Client: The target is a CheW-like domain-containing protein from Niallia, possibly just one domain of it: MEKEHFLLVRIGEEHFALKLEFIKIVGLIDTTNDIRIADNSSHTCNWFIGWTQLTYLSPFKINTKSNRLTIDTAIIDTSKLLFKSDLEYSLPLSLVVYQAGENFISFTADDAINVSKLNREAIKQNTTSNNRYGDYSEGNVLVNGVDFTIINLLEYYFSKDNTLQKNRQVID
The starting design is a 75-residue minibinder: NNSHLTEKQMSILQKLAEEIGGNPEAGERAVRILKKFIDVEILLELIDGIENGDDELIKSILREKLKADDEARRQ

Co-folded model of the target and the binder:
């Protein structure tokens, strides 16, 4: 049976399974000192928290002097993105970091439970009644009695942020 | 659980790090490092190593990460 790795997370009261193959970095942020909070910007969506510079342990085989890398990443409040929540985030937060070209975009989770290796055949495909996330969800998977929605957070985010759809012609 | 690893997985990694360092502090440090930001490729190698019982692969990875942590703490 074919198996695939998922990062299992909780965001608010819902559980999600994120394909690990699309994720670059995972970790925890536990202090506001590391976050450069977005100020009042007319183009900033309400789910955009700000930026953080993070240093992560990389699978480094080329540079033997250091296998730590530093990146700058946008931080998205996933609860606001998915549920239009009015609740403010609280630390500590798990960050799930995706790479989008040369940029990094991170999504908050209230709990990063673990990585699980799941059979693809155990995935229940979306039906018409389970279309909240549309084409950005393959369906659901049951893990230890908990129903996890499989979602691609980065692609869902792109579908909601007109600014990141810059490939559209401005004059079209 | 904010470790991205199960308690059993983390306990195994902690024990192997203690074997590398020869003391419980090495294990505690490895746990802290693994809870910080980590590239998913490393995470997968650790998970697969645990599943396959490949202690030498795991120790190789942990040595590198403990060494990188030591270098980051040097003044």
């Amino acid at each position: 049976m074919e198996k695939e790795h998922f990062l299992l997370v909780r965001i608010g009261e819902e559980h999600f399974a994120l394909k690990l193959e699309f994720i670059k970095i995972v970790g925890l942020i536990d202090t506001t000192n590391d976050i450069r909070i977005a100020d009042n910007s007319s183009h900033t969506c309400n789910w955009f928290i700000g930026w953080t510079q993070l240093t992560y342990l990389s699978p480094f085989k080329i540079n033997t002097k250091s296998n730590r890398l530093t990146i700058d990443t946008a931080i998205i409040d996933t609860s606001k993105l998915l549920f239009k929540s009015d609740l403010e985030y609280s630390l500590p937060l798990s960050l799930v970091v995706y790479q989008a070209g040369e940029n990094f975009i991170s999504f908050t989770a209230d709990d990063a439970i673990n990585v699980s290796k799941l059979n693809r055949e155990a995935i229940k495909q979306n039906t018409t009644s389970n279309n909240r996330y549309g084409d950005y969800s393959e369906g659901n998977v049951l893990v230890n009695g908990v129903d996890f929605t499989i979602i691609n957070l980065l692609e869902y985010y792109f579908s909601k942020d007109n600014t990141l759809q810059k490939n559209r012609q401005v004059i079209d | 659980n904010n470790s991205h690893l199960t308690e059993k997985q983390m306990s195994i990694l902690q024990k192997l790090a203690e074997e590398i360092g020869g003391n419980p502090e090495a294990g505690e440090r490895a746990v802290r490092i693994l809870k910080k930001f980590i590239d998913v490729e490393i995470l997968l190698e650790l998970i697969d190593g645990i599943e396959n019982g490949d202690d030498e692969l795991i120790k190789s990875i942990l040595r590198e990460k403990l060494k990188a942590d030591d270098e980051a703490r040097r003044q």
Where do they meet?

Consultant: Mostly along the target's strands. A short binder strand, residues 37 to 39, lies by target Val26 and Leu57. The binder's N-terminal loop runs along target Asp111 to Val115, and its third helix reaches target Leu20, Val115 and Lys117. All structures and outcomes here are computed, and none is confirmed by experiment.

Client: Do N1S and I42T together cost us anything in binding?

Consultant: No, the mutant gains predicted binding. Binder Ser1 loses Asn1's backbone hydrogen bond to target Asp111, and Thr42, in the third helix, gives up Ile42's contacts with target Leu57, Ser58 and Pro59. Binder Asp39 also loses its salt bridge to target Lys24. However, binder Asn2 gains hydrogen bonds to target Asp110 and Asp111, and binder Lys36 pairs its backbone with target Leu28. The binder may be settling into a better position, though neither edit can be credited alone. This becomes the parent sequence.

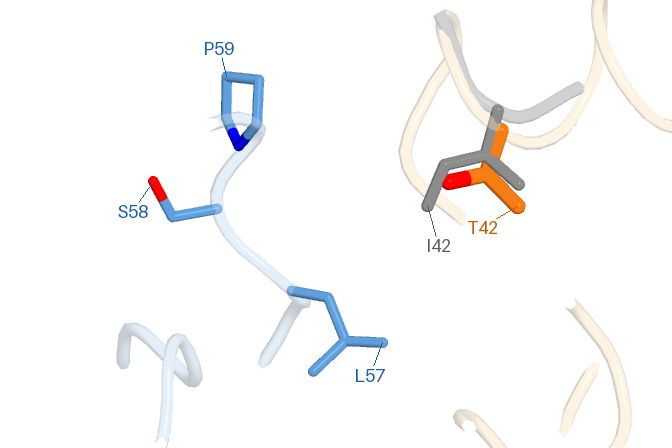
I42T beside target Leu57, Ser58 and Pro59, with the old side chain gray, the new one orange and target residues blue. Only one of the repeated predictions is pictured each time, with dashes for its possible hydrogen bonds; the description keeps to bonds found in a majority of the models.

Client: Would S1D with E51Y strengthen the grip?

Consultant: No, the modelled grip is far weaker. Binder Glu51, in the third helix, forms a salt bridge with target Lys117, while Tyr51 finds no lasting partner. Asp1, like Ser1, only grazes target Asp111, but brings a like charge near it. Either edit could be responsible, and the binder's N-terminal loop also loses hydrogen bonds.

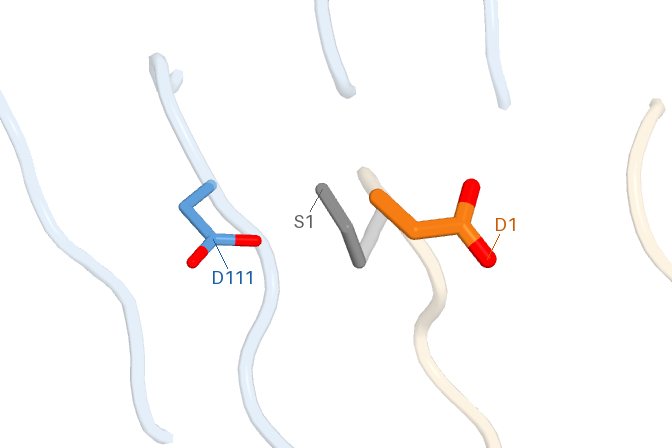
S1D near target Asp111.

Client: Is I38K bad news for binding?

Consultant: Yes, very bad news in the prediction. Either residue in this binder strand keeps the backbone hydrogen bond to target Val26, but binder Lys36 loses its links to target Leu28 and Asp30. Isoleucine is hydrophobic, branched at the beta carbon and well suited to strands, so I infer that it steadies this segment better than lysine.

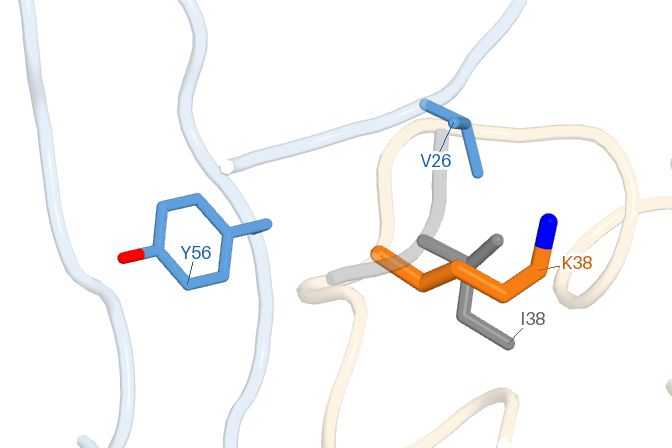
I38K with target Val26 and Tyr56.

Client: Do we lose binding with K36L and A68G?

Consultant: Yes, the predicted loss is large. Binder Lys36, ending the second helix, forms salt bridges with target Asp30 and Asp34. Leucine keeps only the backbone bond to target Leu28. Binder position 68 has little contact either way, but glycine could loosen the fourth helix. The N-terminal loop loses hydrogen bonds too, and the two edits' shares cannot be separated.

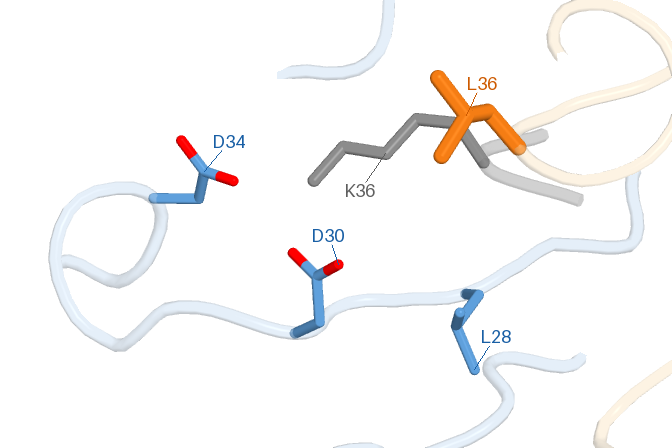
K36L with target Leu28, Asp30 and Asp34.

Client: Would N2Q and I38L tighten the hold?

Consultant: No, they are expected to weaken it. Binder Asn2 rests against target Leu28 and hydrogen-bonds with target Ser94, Asp110 and Asp111. Glutamine, one carbon longer, makes only glancing contacts, which suggests that reach matters. Binder Leu38 keeps the backbone bond to target Val26, although losing isoleucine's shape may contribute.

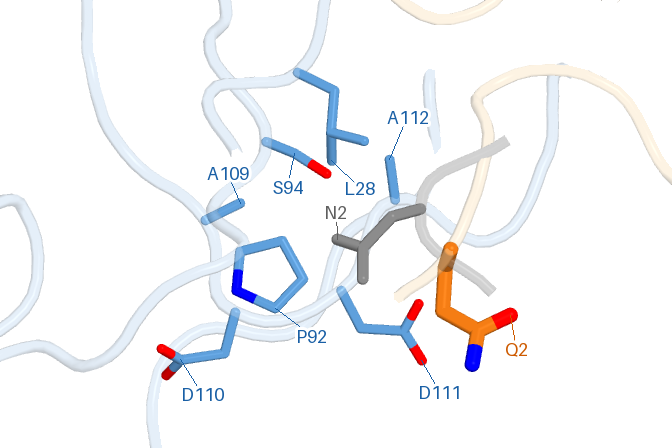
N2Q among target Leu28, Ser94, Asp110 and Asp111.

Client: Is I47K bad news?

Consultant: Yes, computed binding falls sharply. Binder Ile47, in the third helix, sits against target Val115. Lysine retains that contact and adds a hydrogen bond to target Asn114, yet binder Asn2 and His4 lose bonds. A charge probably suits this hydrophobic patch poorly, and the new bond does not compensate.

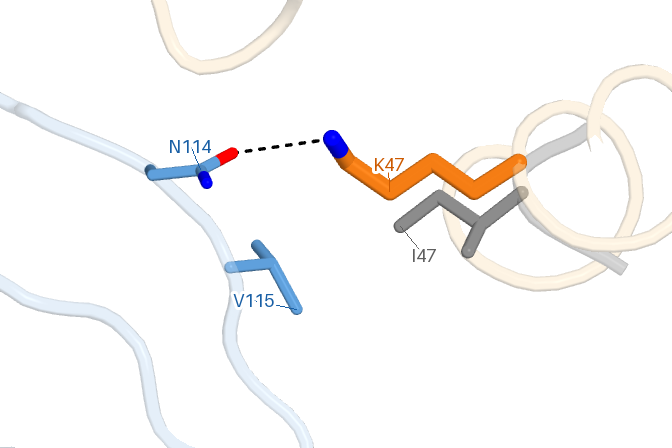
I47K beside target Asn114 and Val115.

Client: Is there a cost to K35E with K36E?

Consultant: Yes, a heavy one in predicted binding. Binder position 35 only brushes the target before and after. Glu36 loses both salt bridges and the backbone bond to target Leu28, and the N-terminal loop sheds bonds as well. Repulsion from target Asp30 and Asp34 is a plausible cause, though the edits act together.

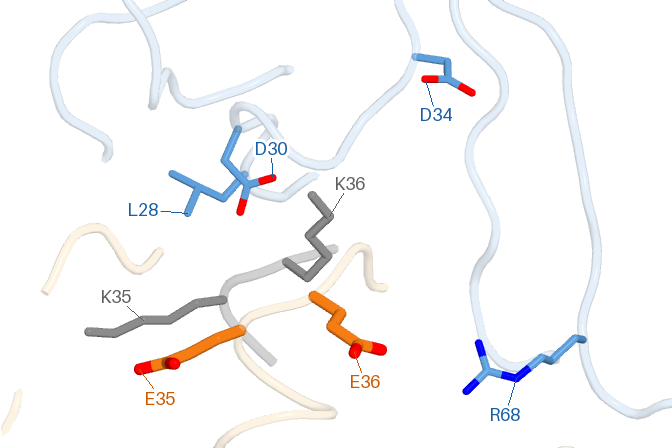
K35E and K36E, with target Leu28, Asp30, Asp34 and Arg68.

Client: Would F37A strengthen the grip?

Consultant: Yes, it strengthens modelled binding. In the parent sequence, Phe37 on the binder strand leans against target Thr55 and Tyr56. Alanine only skims those and nearby target residues, including Ile25 and Gly27. Lost contact does not itself explain a gain, but a small side chain may let the strand seat more comfortably. This mutant becomes the parent sequence, keeping N1S and I42T.

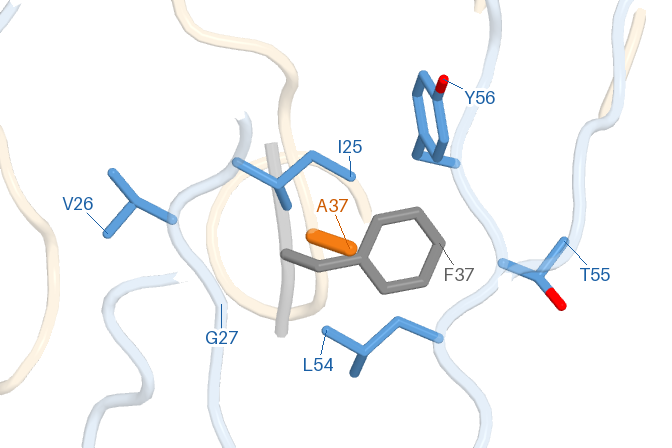
F37A near target Ile25, Gly27, Thr55 and Tyr56.

Client: Are K8E and M10L bad news?

Consultant: No, neither good nor bad in the prediction. Both lie in the binder's first helix, without persistent target contact before or after. A salt bridge appears between binder Glu64 and target Lys61, with no evident benefit. The parent sequence stays.

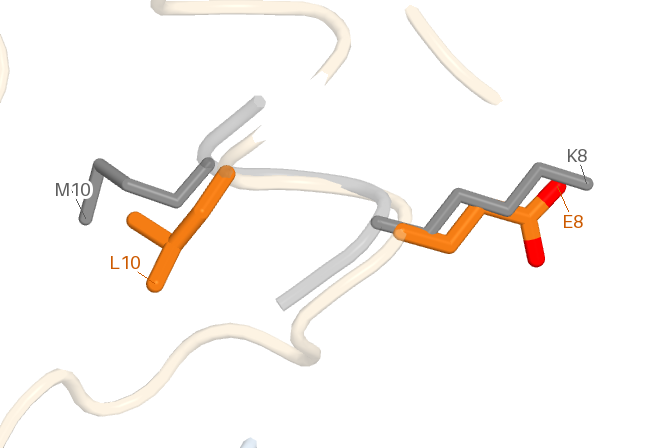
K8E and M10L, with no target residue close enough to show.

Client: Does K36V cost us anything?

Consultant: Yes, predicted binding is lost. Binder Val36 keeps the backbone bond to target Leu28 but cannot form salt bridges with target Asp30 and Asp34. As a lone edit, it shows that the side chain matters, perhaps through charge, perhaps because beta-branching sits poorly in a helix.

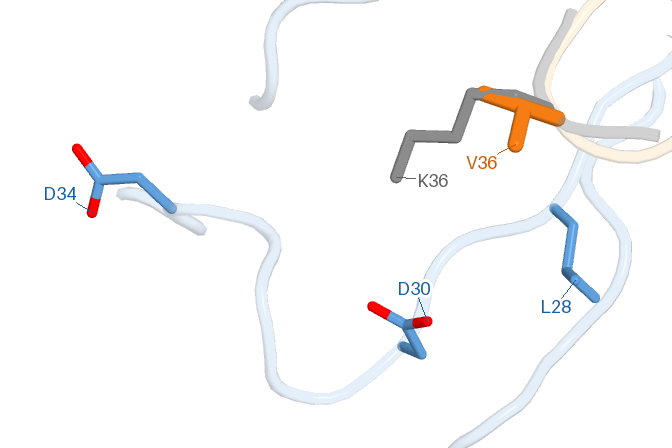
K36V with target Leu28, Asp30 and Asp34.

Client: Would A37Y with E71Y improve the hold?

Consultant: No, the computed hold is much weaker. Binder Tyr37 presses against target Ile25 and Gly27, which alanine only skims. Position 71, in the binder's fourth helix, has no stable target contact either way. Together with F37A, this suggests that a ring crowds position 37, although E71Y may share the blame.

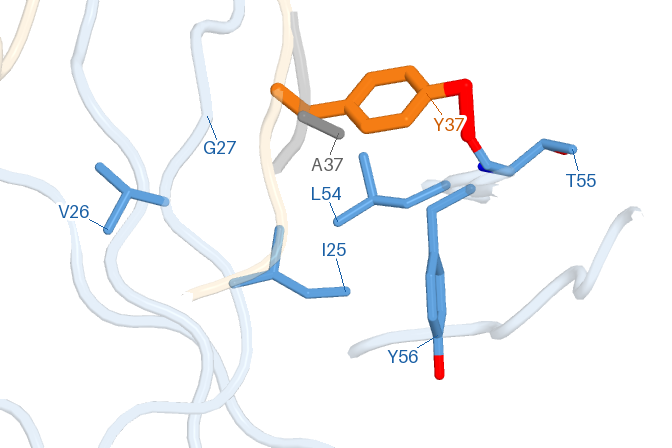
A37Y near target Ile25, Gly27, Thr55 and Tyr56.

Client: Is K65V bad news?

Consultant: No, expected binding is about the same. Binder Lys65, in the fourth helix, lies against target Leu57, and so does valine. That contact seems to depend on hydrocarbon surface more than charge. The edit is not carried forward.

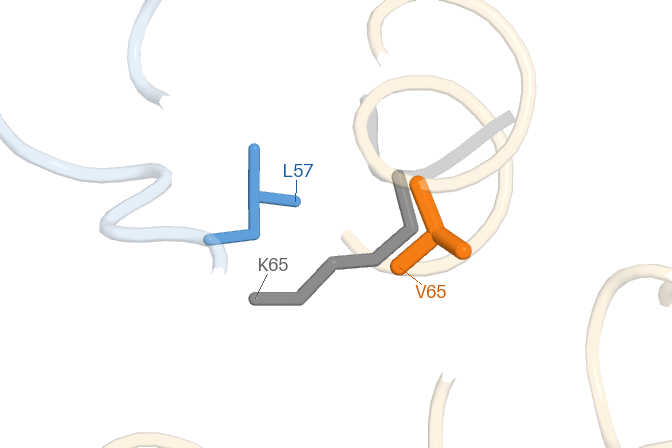
K65V beside target Leu57.

Client: Do L43F and K65F cost any binding?

Consultant: Yes, modelled binding drops. Binder position 43, in the third helix, still meets target Val115, and position 65 still meets target Leu57. The unchanged partners don't explain the decline. One or both rings may simply be too bulky.

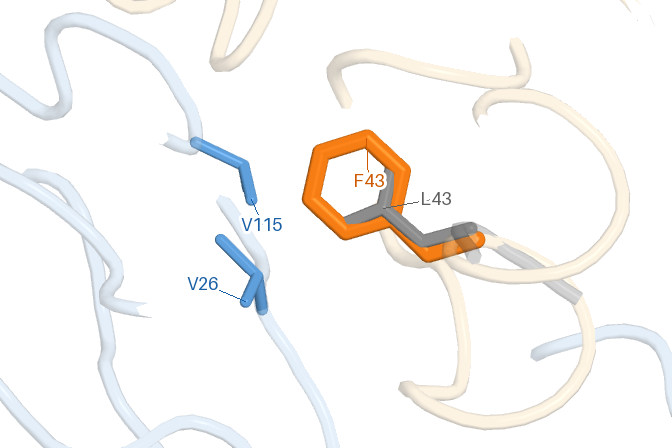
L43F with target Val26 and Val115.

Client: Would N23S strengthen the grip?

Consultant: No, predicted binding stays roughly where it is. Neither asparagine nor serine in this binder loop makes sustained contact with the target, so little effect is unsurprising. The parent sequence is unchanged.

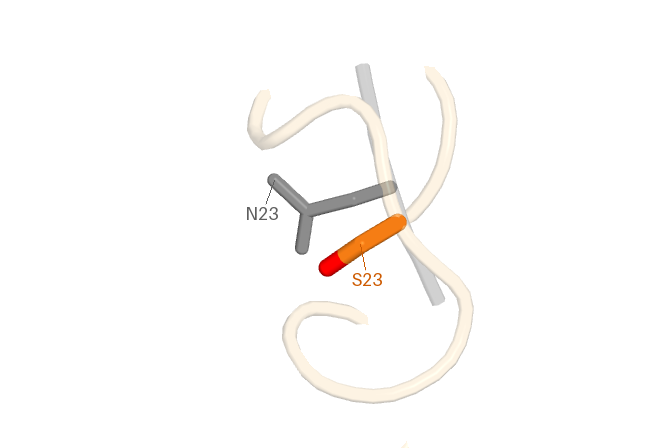
N23S, with no target residue near enough to draw.

Client: Is K36I bad news?

Consultant: Yes, it is predicted to bind less well. Like valine, binder Ile36 keeps the backbone bond to target Leu28 and forfeits both salt bridges. Binder Ala37 gains contact with target Tyr56, while binder Asn2 loses its bond to target Asp110. Again, a branched, uncharged side chain seems a poor substitute.

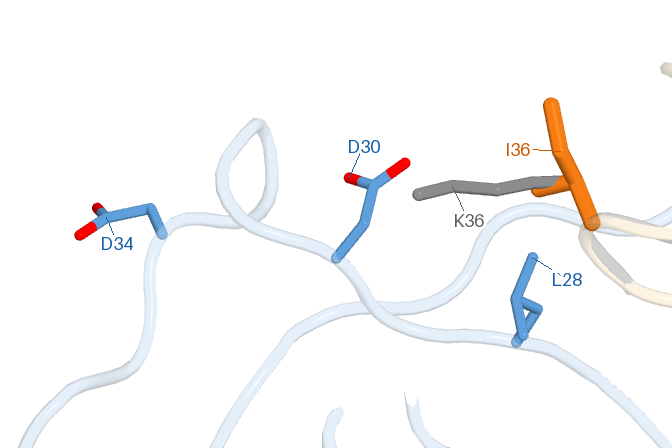
K36I with target Leu28, Asp30 and Asp34.

Client: Do we pay for S3L with E51W?

Consultant: Yes, with a large fall in computed binding. In the N-terminal loop, binder Leu3 loses Ser3's backbone hydrogen bond to target Ala112. Binder Trp51 loses the salt bridge to target Lys117 and gains nothing steady. Both aromatic replacements of Glu51 accompany large losses, which points to that bridge, but each comes with a loop edit.

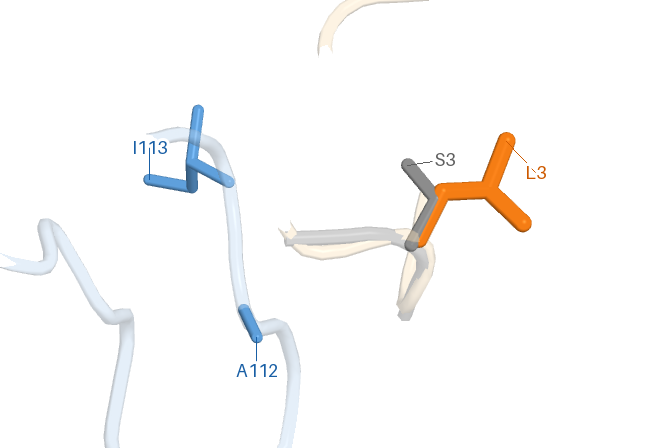
S3L beside target Ala112 and Ile113.

Client: Would K36M with D39T strengthen the grip?

Consultant: No, the modelled grip is about level. Binder Met36 loses the salt bridges, but keeps the backbone bond to target Leu28 and adds side-chain contact with it. On the binder strand, Thr39 keeps Asp39's contact with target Tyr56 and adds Pro59. Binder Lys35 also gains a backbone bond to target Leu28. These gains may offset the lost bridges, so the charge appears replaceable in this combination. The parent sequence stays.

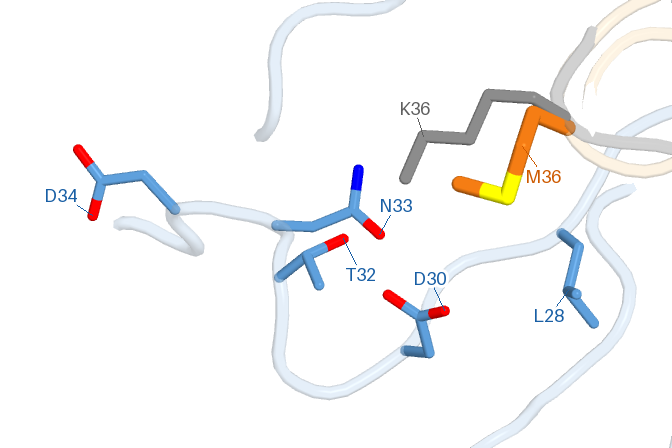
K36M with target Leu28, Asp30, Asn33 and Asp34.

Client: Which design comes out best overall?

Consultant: The one carrying N1S, I42T and F37A. It has a confidently modelled interface and is predicted to bind far better than the start: SNSHLTEKQMSILQKLAEEIGGNPEAGERAVRILKKAIDVETLLELIDGIENGDDELIKSILREKLKADDEARRQ

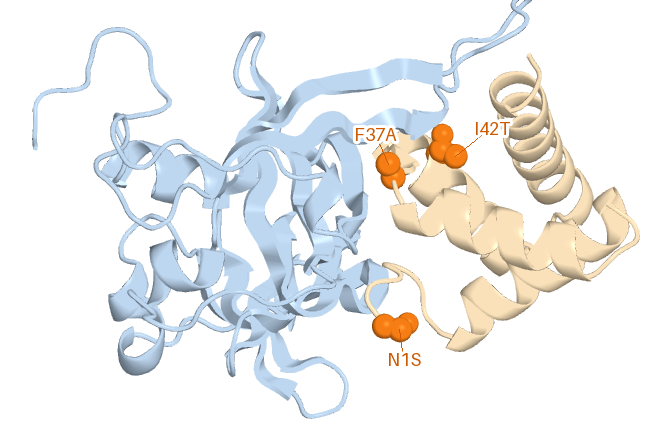
The whole final complex, with the target pale blue, the binder pale orange and side chains that differ from the start as orange spheres.

Client: So what does this target want from a binder?

Consultant: The predictions favor backbone pairing with its strands. Binder Ser3 and His4 pair with target Ala112, His4 also with Val115, and binder Lys36, Ile38 and Val40 with target Leu28, Val26 and Lys24, respectively. Nearby, they favor a short polar Asn2, a small Ala37 and a hydrophobic, beta-branched Ile38.

They also favor aliphatic side chains on the binder's third helix: Leu43 and Ile47 against target Val115, with the unvaried Val40 and Leu44 covering target Leu20. Binder Lys36 suits target Asp30 and Asp34, although methionine holds level alongside Thr39, and binder Glu51 complements target Lys117. Binder positions 8, 10 and 23 tolerate the edits tried, and position 65 accepts valine.

On the binder, the clearest things to avoid are lysine at 38 or 47, valine or isoleucine at 36, and phenylalanine at 37. Paired edits also caution against acids at 1, 35 and 36, glutamine at 2, leucine at 3, tyrosine at 37, and aromatic rings at 43, 51 and 65.